A tryptophan stands out among the helices that form this site on an RNA polymerase sigma-70 region 2 domain-containing protein from an unclassified Pedobacter. The binder is an antibody Fv, numbered sequentially along each chain. Every structure and binding effect here is computed, not measured.

Target sequence: MENQSSFVLMYRTYAAPLYGVILKWVTKEDEAKQILEETFVQAWNSRDSLPIHQLKQFSQLHLIAKRLSKRYLVN

Starting design: VH: QVQLVQSGAEVKKPGASVKLSCKASGYSFIYDYINWVRQAPGQGLEWIGRILPLRGTTSYAQKFQGRATLTADESTSTAYMELSSLRSEDTAVYFCARAQFINDGLSRYYWGQGTLVTVSS VL: DIQMTQSPSSLSASVGDRVTITCRASQSIINYLNWYQQKPGKAPKLLIYAASKLQSGVPSRFSGSGSGTDFTLTISSLQPEDFATYYCQQHFTSVSTFGQGTKVEIK

Computed backbone of the complex, before any changes:
Amino acid sequence: MENQSSFVLMYRTYAAPLYGVILKWVTKEDEAKQILEETFVQAWNSRDSLPIHQLKQFSQLHLIAKRLSKRYLVN
Amino acid sequence: QVQLVQSGAEVKKPGASVKLSCKASGYSFIYDYINWVRQAPGQGLEWIGRILPLRGTTSYAQKFQGRATLTADESTSTAYMELSSLRSEDTAVYFCARAQFINDGLSRYYWGQGTLVTVSS
Amino acid sequence: DIQMTQSPSSLSASVGDRVTITCRASQSIINYLNWYQQKPGKAPKLLIYAASKLQSGVPSRFSGSGSGTDFTLTISSLQPEDFATYYCQQHFTSVSTFGQGTKVEIK
């Protein structure tokens, strides 16, 4: 069960390590920051249909971030 | 029902600052970007910047870097844009726009009604 | 910043004409492109999002096509209410940009 306060805690817990992983895929800091923010925006907007499981939070956020990174890896 | 209601018209002298507000309702305020766009009389749309209220993360067009400051207040669901060192060429209608998230960073934009800022000596 | 170049800057057309407006990005933006209609004194109205998807409530005579760098807005049969200025917008990066606009005027 996610609410705004538990979602903010998830952001605080995982944002930094996720950012480090994203930088391995895209080297430009502006792109990496955008992917990071959009990952949490997507997780929030899909919370009713595809909720983040409490025990799998980082791995699910990682999958979202990887999908979002694809547009920066084209070409 | 999504609504973006902007503050009233402003008249300013050159060198002053203006702070405009954009009150949002009908959606989860902190999880969509708020964009600011202006339009001088008879001119096209000019993007200024955006803010994600979740963390207050901002991006600005190069032209406005250092002059525009975007903030957001979650408790009132209100976004703000401050523009400093005003000049006559800053006379414009200033819009806020919500970037409604769709998927994978794609967004649809919903616009406020605009605020006229007139800068005259 | 990604530059968006619209063509033409203005055009004159008659009711019933097919109208085509183009927008070119200075780098690939995939399909992160929206089209807007704006009438004097009004906020822009979304017509097309994701390059080709029609916004709810927008007449089917409007269509968008293209991906990458070259995009087209088409009005299949111009109506009196379609005389307005049209803008493309990219939102691929954190810094969005608009084309300079295309004014569609009555002939």
């Amino acid at each position: 069960m996610e609410n705004q306060s538990s979602f903010v805690l998830m952001y605080r817990t995982y944002a930094a390590p996720l950012y480090g992983v994203i930088l391995k895929w895209v080297t430009k800091e502006d792109e990496a920051k955008q992917i990071l923010e959009e990952t949490f925006v997507q997780a929030w907007n899909s919370r009713d249909s595809l909720p983040i499981h409490q025990l799998k939070q980082f791995s699910q956020l990682h999958l979202i971030a990887k999908r979002l990174s694809k547009r920066y890896l084209v070409n | 029902q999504v609504q973006l209601v902007q503050s009233g018209a402003e008249v300013k002298k050159p060198g002053a600052s203006v702070k405009l507000s954009c009150k949002a309702s009908g959606y989860s305020f902190i999880y969509d970007y708020i964009n600011w766009v202006r339009q001088a009389p008879g001119q096209g749309l000019e993007w200024i910047g955006r803010i994600l209220p979740l963390r207050g993360t901002t991006s600005y067009a190069q032209k406005f870097q250092g002059r525009a400051t975007l903030t957001a207040d979650e408790s009132t669901s209100t976004a703000y844009m401050e523009l400093s060192s005003l000049r006559s060429e800053d006379t414009a209608v200033y819009f806020c726009a919500r970037a409604q998230f769709i998927n994978d960073g794609l967004s649809r934009y919903y616009w406020g009604q605009g605020t006229l800022v007139t800068v005259s000596s | 910043d990604i530059q968006m170049t619209q063509s033409p800057s203005s055009l004159s057309a008659s009711v019933g004409d097919r109208v085509t407006i183009t927008c070119r990005a200075s780098q690939s933006i995939i399909n992160y492109l929206n089209w807007y209609q704006q009438k004097p004194g009004k906020a822009p109205k979304l017509l097309i999002y994701a390059a080709s998807k029609l916004q709810s409530g927008v007449p089917s005579r409007f269509s968008g096509s293209g991906s990458g760098t070259d995009f087209t807005l088409t009005i299949s049969s111009l109506q009196p209410e379609d005389f307005a200025t049209y803008y493309c917008q990219q939102h691929f990066t954190s810094v969005s940009t608009f084309g300079q606009g295309t004014k569609v005027e009555i002939k």

Each round makes one or two swaps in the parent, the best design so far.

## Round 1: CDR-H1

Does heavy-chain p.Ser28Thr raise binding?

Prediction: It doesn't; binding is flat. Serine rests against target Trp44. Threonine, one methyl larger, also reaches target Gln4, to no evident benefit. The parent stays.

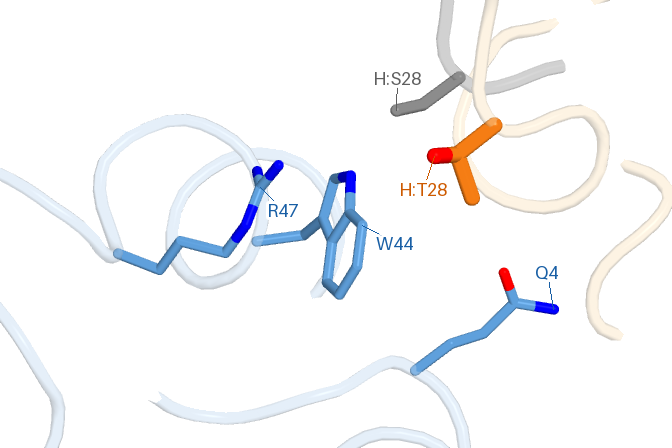
Heavy-chain p.Ser28Thr near target Gln4 and Trp44, with the old side chain gray, the new one orange and target residues blue. These views use one predicted model apiece and draw its polar contacts as dashes; the text follows the consensus of the predictions, so the two can differ.

## Round 2: CDR-L3

Is the variant with light-chain p.Phe92Gly and p.Thr93Ser a poorer binder than the parent?

Prediction: Yes, far poorer. Phe92 lies against target Arg71 and hydrogen-bonds to it through the backbone, while Thr93 grazes target Gln34. The variant has no reliable pose. Losing the ring plausibly hurts, but neither swap is isolated, and both are dropped.

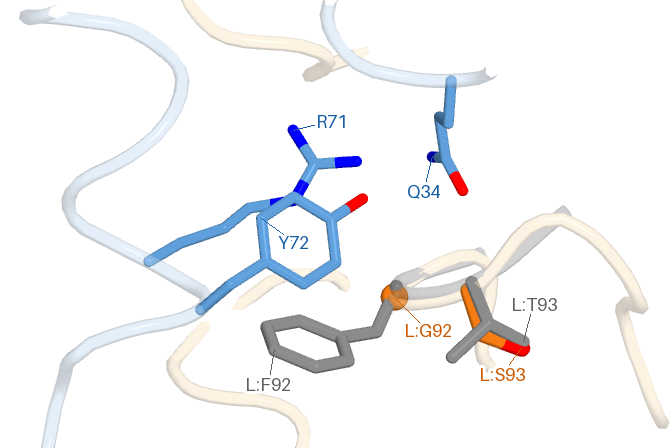
Light-chain p.Phe92Gly and p.Thr93Ser, overlaid on the parent's pose, near target Gln34, Arg71 and Tyr72.

## Round 3: CDR-H2 and CDR-H3

With heavy-chain p.Arg55Gly and p.Gly105Tyr, would the complex be more or less stable?

Prediction: Much less stable. Arg55 packs and hydrogen-bonds with target Tyr11, which glycine has no side chain to do. Gly105 only skims target Glu38, Leu68 and Arg71. No dependable pose emerges, either swap could be responsible, and neither is kept.

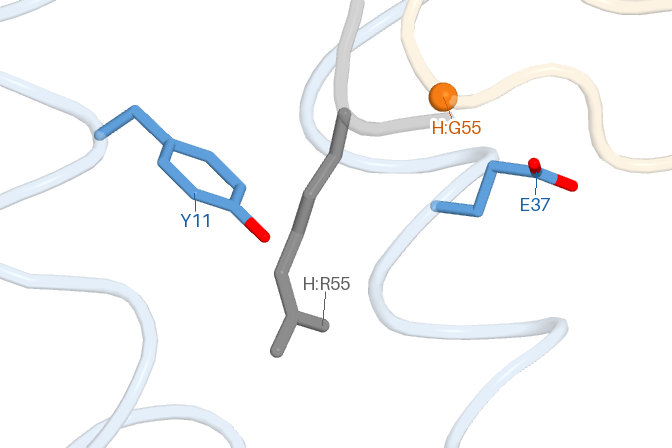
Heavy-chain p.Arg55Gly near target Tyr11 and Glu37.

## Round 4: CDR-L1

Does light-chain p.Tyr32Leu raise binding?

Prediction: It doesn't; it lowers it. Tyrosine both packs and hydrogen-bonds with target Arg71, whereas leucine only packs. Heavy-chain contacts shift too, but arginine probably prefers the polar aromatic partner. Tyrosine stays.

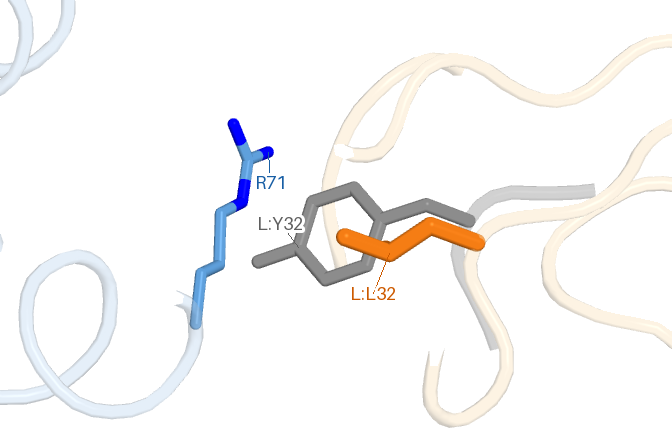
Light-chain p.Tyr32Leu beside target Arg71, with the parent overlaid on the new pose.

## Round 5: CDR-H3

Is the heavy-chain p.Gly105Pro variant a poorer binder than the parent?

Prediction: Yes, much poorer. Glycine's target contacts are faint, yet proline leaves the pose uncertain. Its rigid backbone may distort the loop beside heavy-chain Asp104, which engages the target. The swap is dropped.

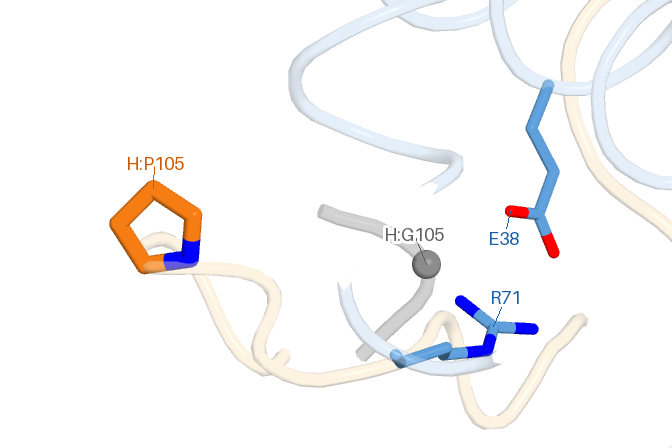
Heavy-chain p.Gly105Pro, overlaid on the parent's pose, near target Glu38 and Arg71.

## Round 6: CDR-L1

With light-chain p.Ser28Tyr, would the complex be more or less stable?

Prediction: Far less stable. Serine just brushes target Asn75, and the bulkier tyrosine yields no trustworthy pose. So faint a contact does not explain the loss. Serine stays.

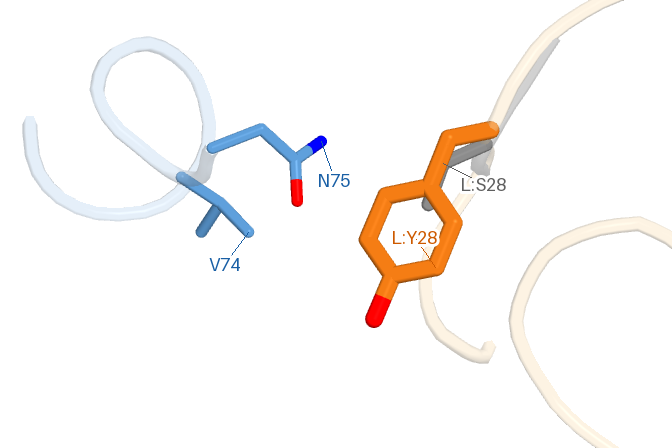
Light-chain p.Ser28Tyr, overlaid on the parent's pose, near target Val74 and Asn75.

## Round 7: CDR-H3

Does heavy-chain p.Asp104Leu raise binding?

Prediction: It doesn't; it lowers it. Leucine retains the backbone hydrogen bonds to target Gln42 and Arg71 and the packing against target Leu68. It lacks aspartate's salt bridge to target Arg67, so the missing charge is the likely cost. Aspartate stays.

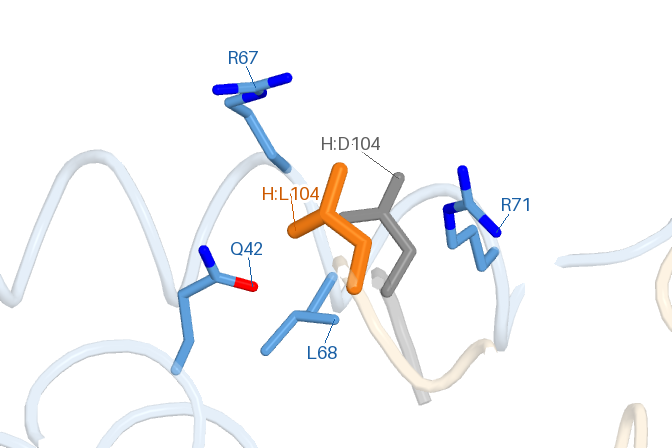
Heavy-chain p.Asp104Leu among target Gln42, Arg67, Leu68 and Arg71.

## Round 8: CDR-H3

Is the heavy-chain p.Gly105Gln variant a poorer binder than the parent?

Prediction: No, it is a better binder. Glutamine makes no lasting target contact, so the gain may be indirect. Heavy-chain Asp32 now hydrogen-bonds to target Asn45, and heavy-chain Tyr33 and Phe101 meet target Val41 and Glu38 respectively, although heavy-chain Asp104 loses its backbone hydrogen bonds. This variant becomes the parent.

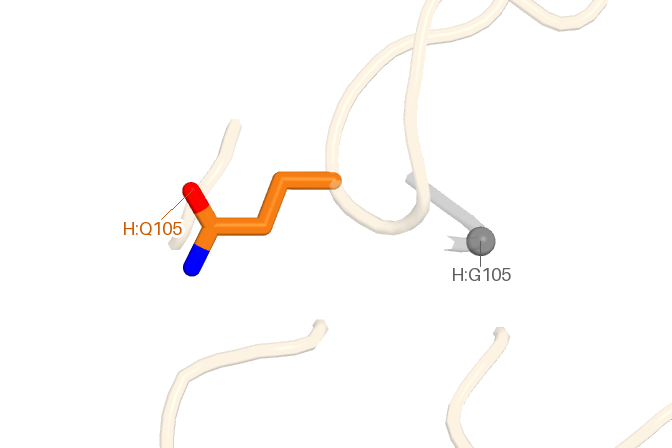
Heavy-chain p.Gly105Gln, with the parent overlaid on the new pose and no target residue close enough to draw.

## Round 9: CDR-H3 and CDR-L3

With heavy-chain p.Ile102Tyr and light-chain p.Ser94Gln, would the complex be more or less stable?

Prediction: Less stable. Isoleucine hardly reaches target Gln42, while tyrosine settles against target Asn45 and Ser46. Serine packs against target Gln34, but glutamine only grazes it and target Asp30. That loosening may outweigh the new packing, though the effects cannot be separated. Both swaps are dropped.

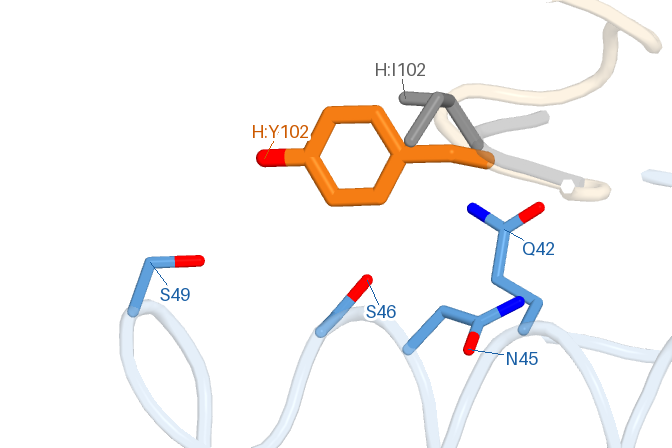
Heavy-chain p.Ile102Tyr near target Gln42, Asn45 and Ser46.

## Round 10: CDR-H2 and CDR-L3

Do heavy-chain p.Arg55Tyr and light-chain p.His91Glu together raise binding?

Prediction: They don't; they lower it sharply. Arg55 lies against target Tyr11, and His91 skims target Arg71. Glutamate might seem to suit that arginine, but the variant has no convincing pose. Both failed Arg55 replacements come with a second swap, so its own importance remains uncertain. The parent stays.

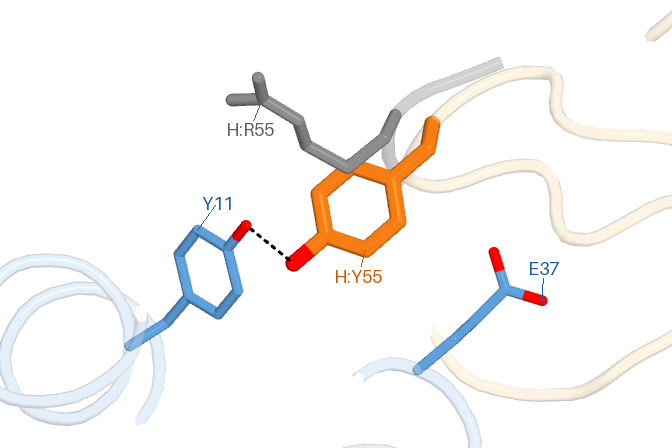
Heavy-chain p.Arg55Tyr near target Tyr11 and Glu37.

## Round 11: CDR-H1

Is the heavy-chain p.Tyr31Phe variant a poorer binder than the parent?

Prediction: No, it is a far better binder. Phenylalanine keeps tyrosine's contacts with target Gln4, Phe7 and Trp44 and adds target Val8. This largely hydrophobic patch probably prefers a ring without a hydroxyl, which is costly to bury unpaired. Heavy-chain Phe101 loses some packing, but the variant becomes the parent.

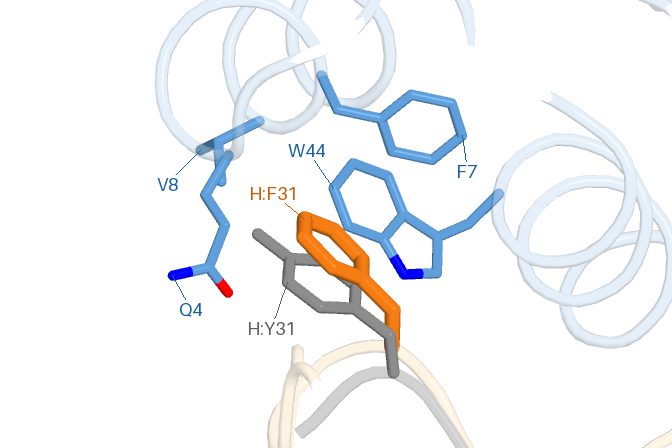
Heavy-chain p.Tyr31Phe against target Gln4, Phe7, Val8 and Trp44.

## Round 12: CDR-L3

With light-chain p.Phe92Tyr and p.Ser94Asn, would the complex be more or less stable?

Prediction: Much less stable. Phe92 packs against target Arg71 and Tyr72, with backbone hydrogen bonds to both and to target Gln34. Tyrosine holds only Arg71, gaining a bond to its backbone. Asn94 keeps serine's packing against target Gln34 and adds a backbone hydrogen bond. Losing target Tyr72 may matter, but neither swap is isolated or kept.

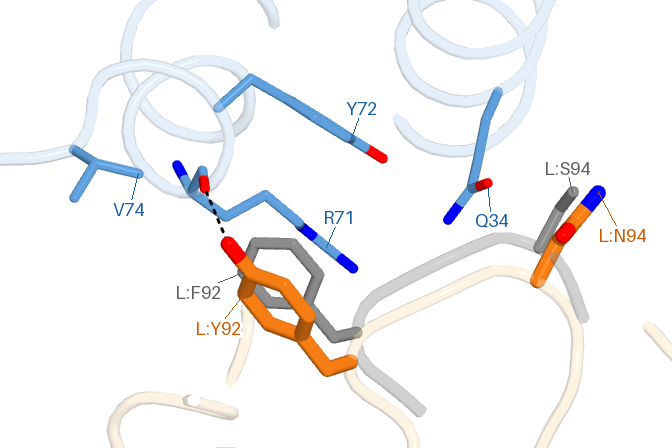
Light-chain p.Phe92Tyr and p.Ser94Asn near target Gln34, Arg71 and Tyr72.

## Round 13: CDR-H3

Does heavy-chain p.Arg98Ile raise binding?

Prediction: It doesn't; binding is about level. Arginine only brushes target Asn45, and isoleucine has no persistent target contact. Gains and losses elsewhere appear to cancel. The parent stays.

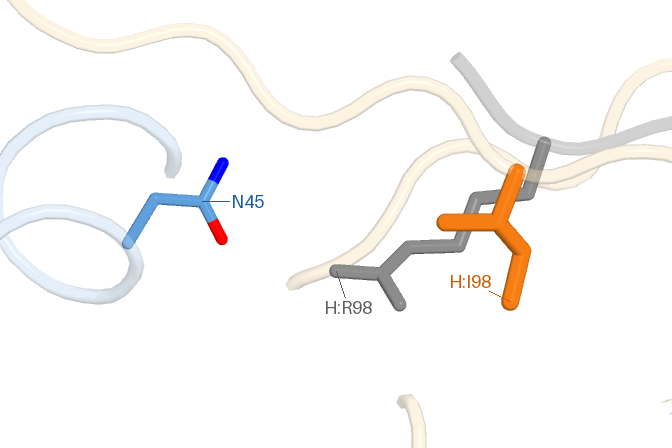
Heavy-chain p.Arg98Ile near target Asn45.

## Round 14: CDR-H2 and CDR-L3

Is the variant with heavy-chain p.Thr57Lys and light-chain p.Ser94Phe a poorer binder than the parent?

Prediction: Yes, far poorer. Lysine packs against target Glu37 but loses threonine's hydrogen bond and forms no salt bridge. Phenylalanine extends serine's contact with target Gln34 to Asp30, while light-chain Phe92 loses its bond to target Gln34 and its packing against target Tyr72. Either larger side chain may disturb the fit, and both are dropped.

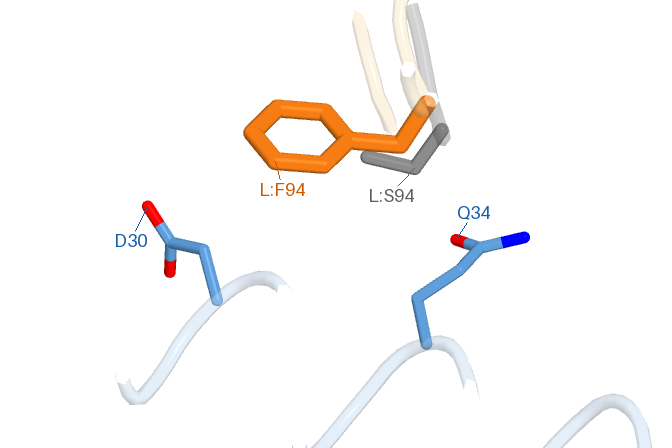
Light-chain p.Ser94Phe near target Asp30 and Gln34.

## Round 15: CDR-H1 and CDR-H2

With heavy-chain p.Ser28Thr and p.Thr57Ser, would the complex be more or less stable?

Prediction: More stable. Thr28 keeps the contacts with target Gln4 and Trp44, and Ser57 keeps the hydrogen bond to target Glu37. Heavy-chain Arg55 gains a salt bridge to that glutamate, perhaps because serine leaves more room. Thr28 alone is neutral in round 1, but on a different parent, so the credit cannot be assigned. Both swaps are kept.

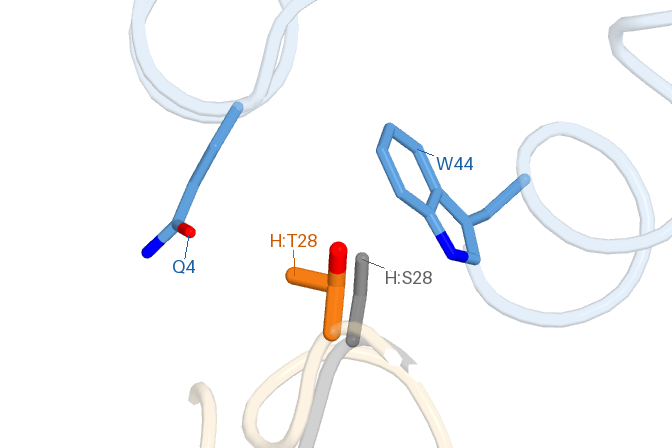
Heavy-chain p.Ser28Thr beside target Gln4 and Trp44.

## What the target wants

The best design carries heavy-chain p.Ser28Thr, p.Tyr31Phe, p.Thr57Ser and p.Gly105Gln. It has a confidently modelled interface and is predicted to bind far better than the start.

Final design: VH: QVQLVQSGAEVKKPGASVKLSCKASGYTFIFDYINWVRQAPGQGLEWIGRILPLRGSTSYAQKFQGRATLTADESTSTAYMELSSLRSEDTAVYFCARAQFINDQLSRYYWGQGTLVTVSS VL: DIQMTQSPSSLSASVGDRVTITCRASQSIINYLNWYQQKPGKAPKLLIYAASKLQSGVPSRFSGSGSGTDFTLTISSLQPEDFATYYCQQHFTSVSTFGQGTKVEIK

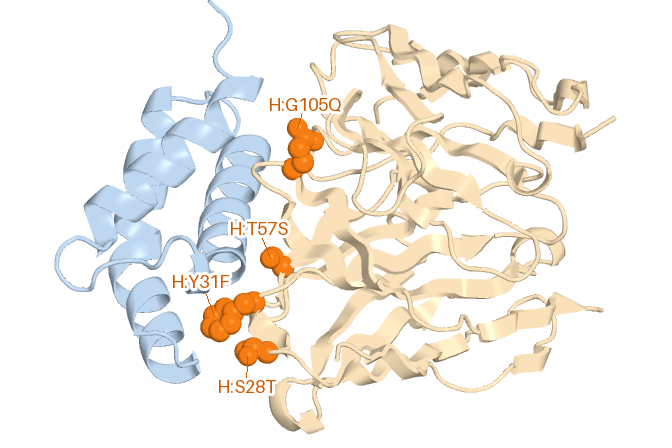
The final complex, with the target pale blue, the binder pale orange and the changed side chains as orange spheres.

The predictions favor a nonpolar ring at heavy-chain 31 against target Phe7, Val8 and Trp44, and an acid at heavy-chain 104 for target Arg67. Target Arg71 suits light-chain Tyr32, with its hydrogen bond, and light-chain Phe92. Target Glu37 pairs with a small hydroxyl side chain at heavy-chain 57 and with heavy-chain Arg55, which also holds target Tyr11. Heavy-chain Leu52 and Phe101 cover target Val41, though neither is varied. Glutamine is favored at heavy-chain 105, apparently indirectly.

The predictions argue against proline at heavy-chain 105, tyrosine at light-chain 28, and leucine at light-chain 32 or heavy-chain 104. More tentatively, since the evidence comes from paired swaps, they discourage replacing heavy-chain Arg55 or light-chain Phe92 and enlarging light-chain Ser94.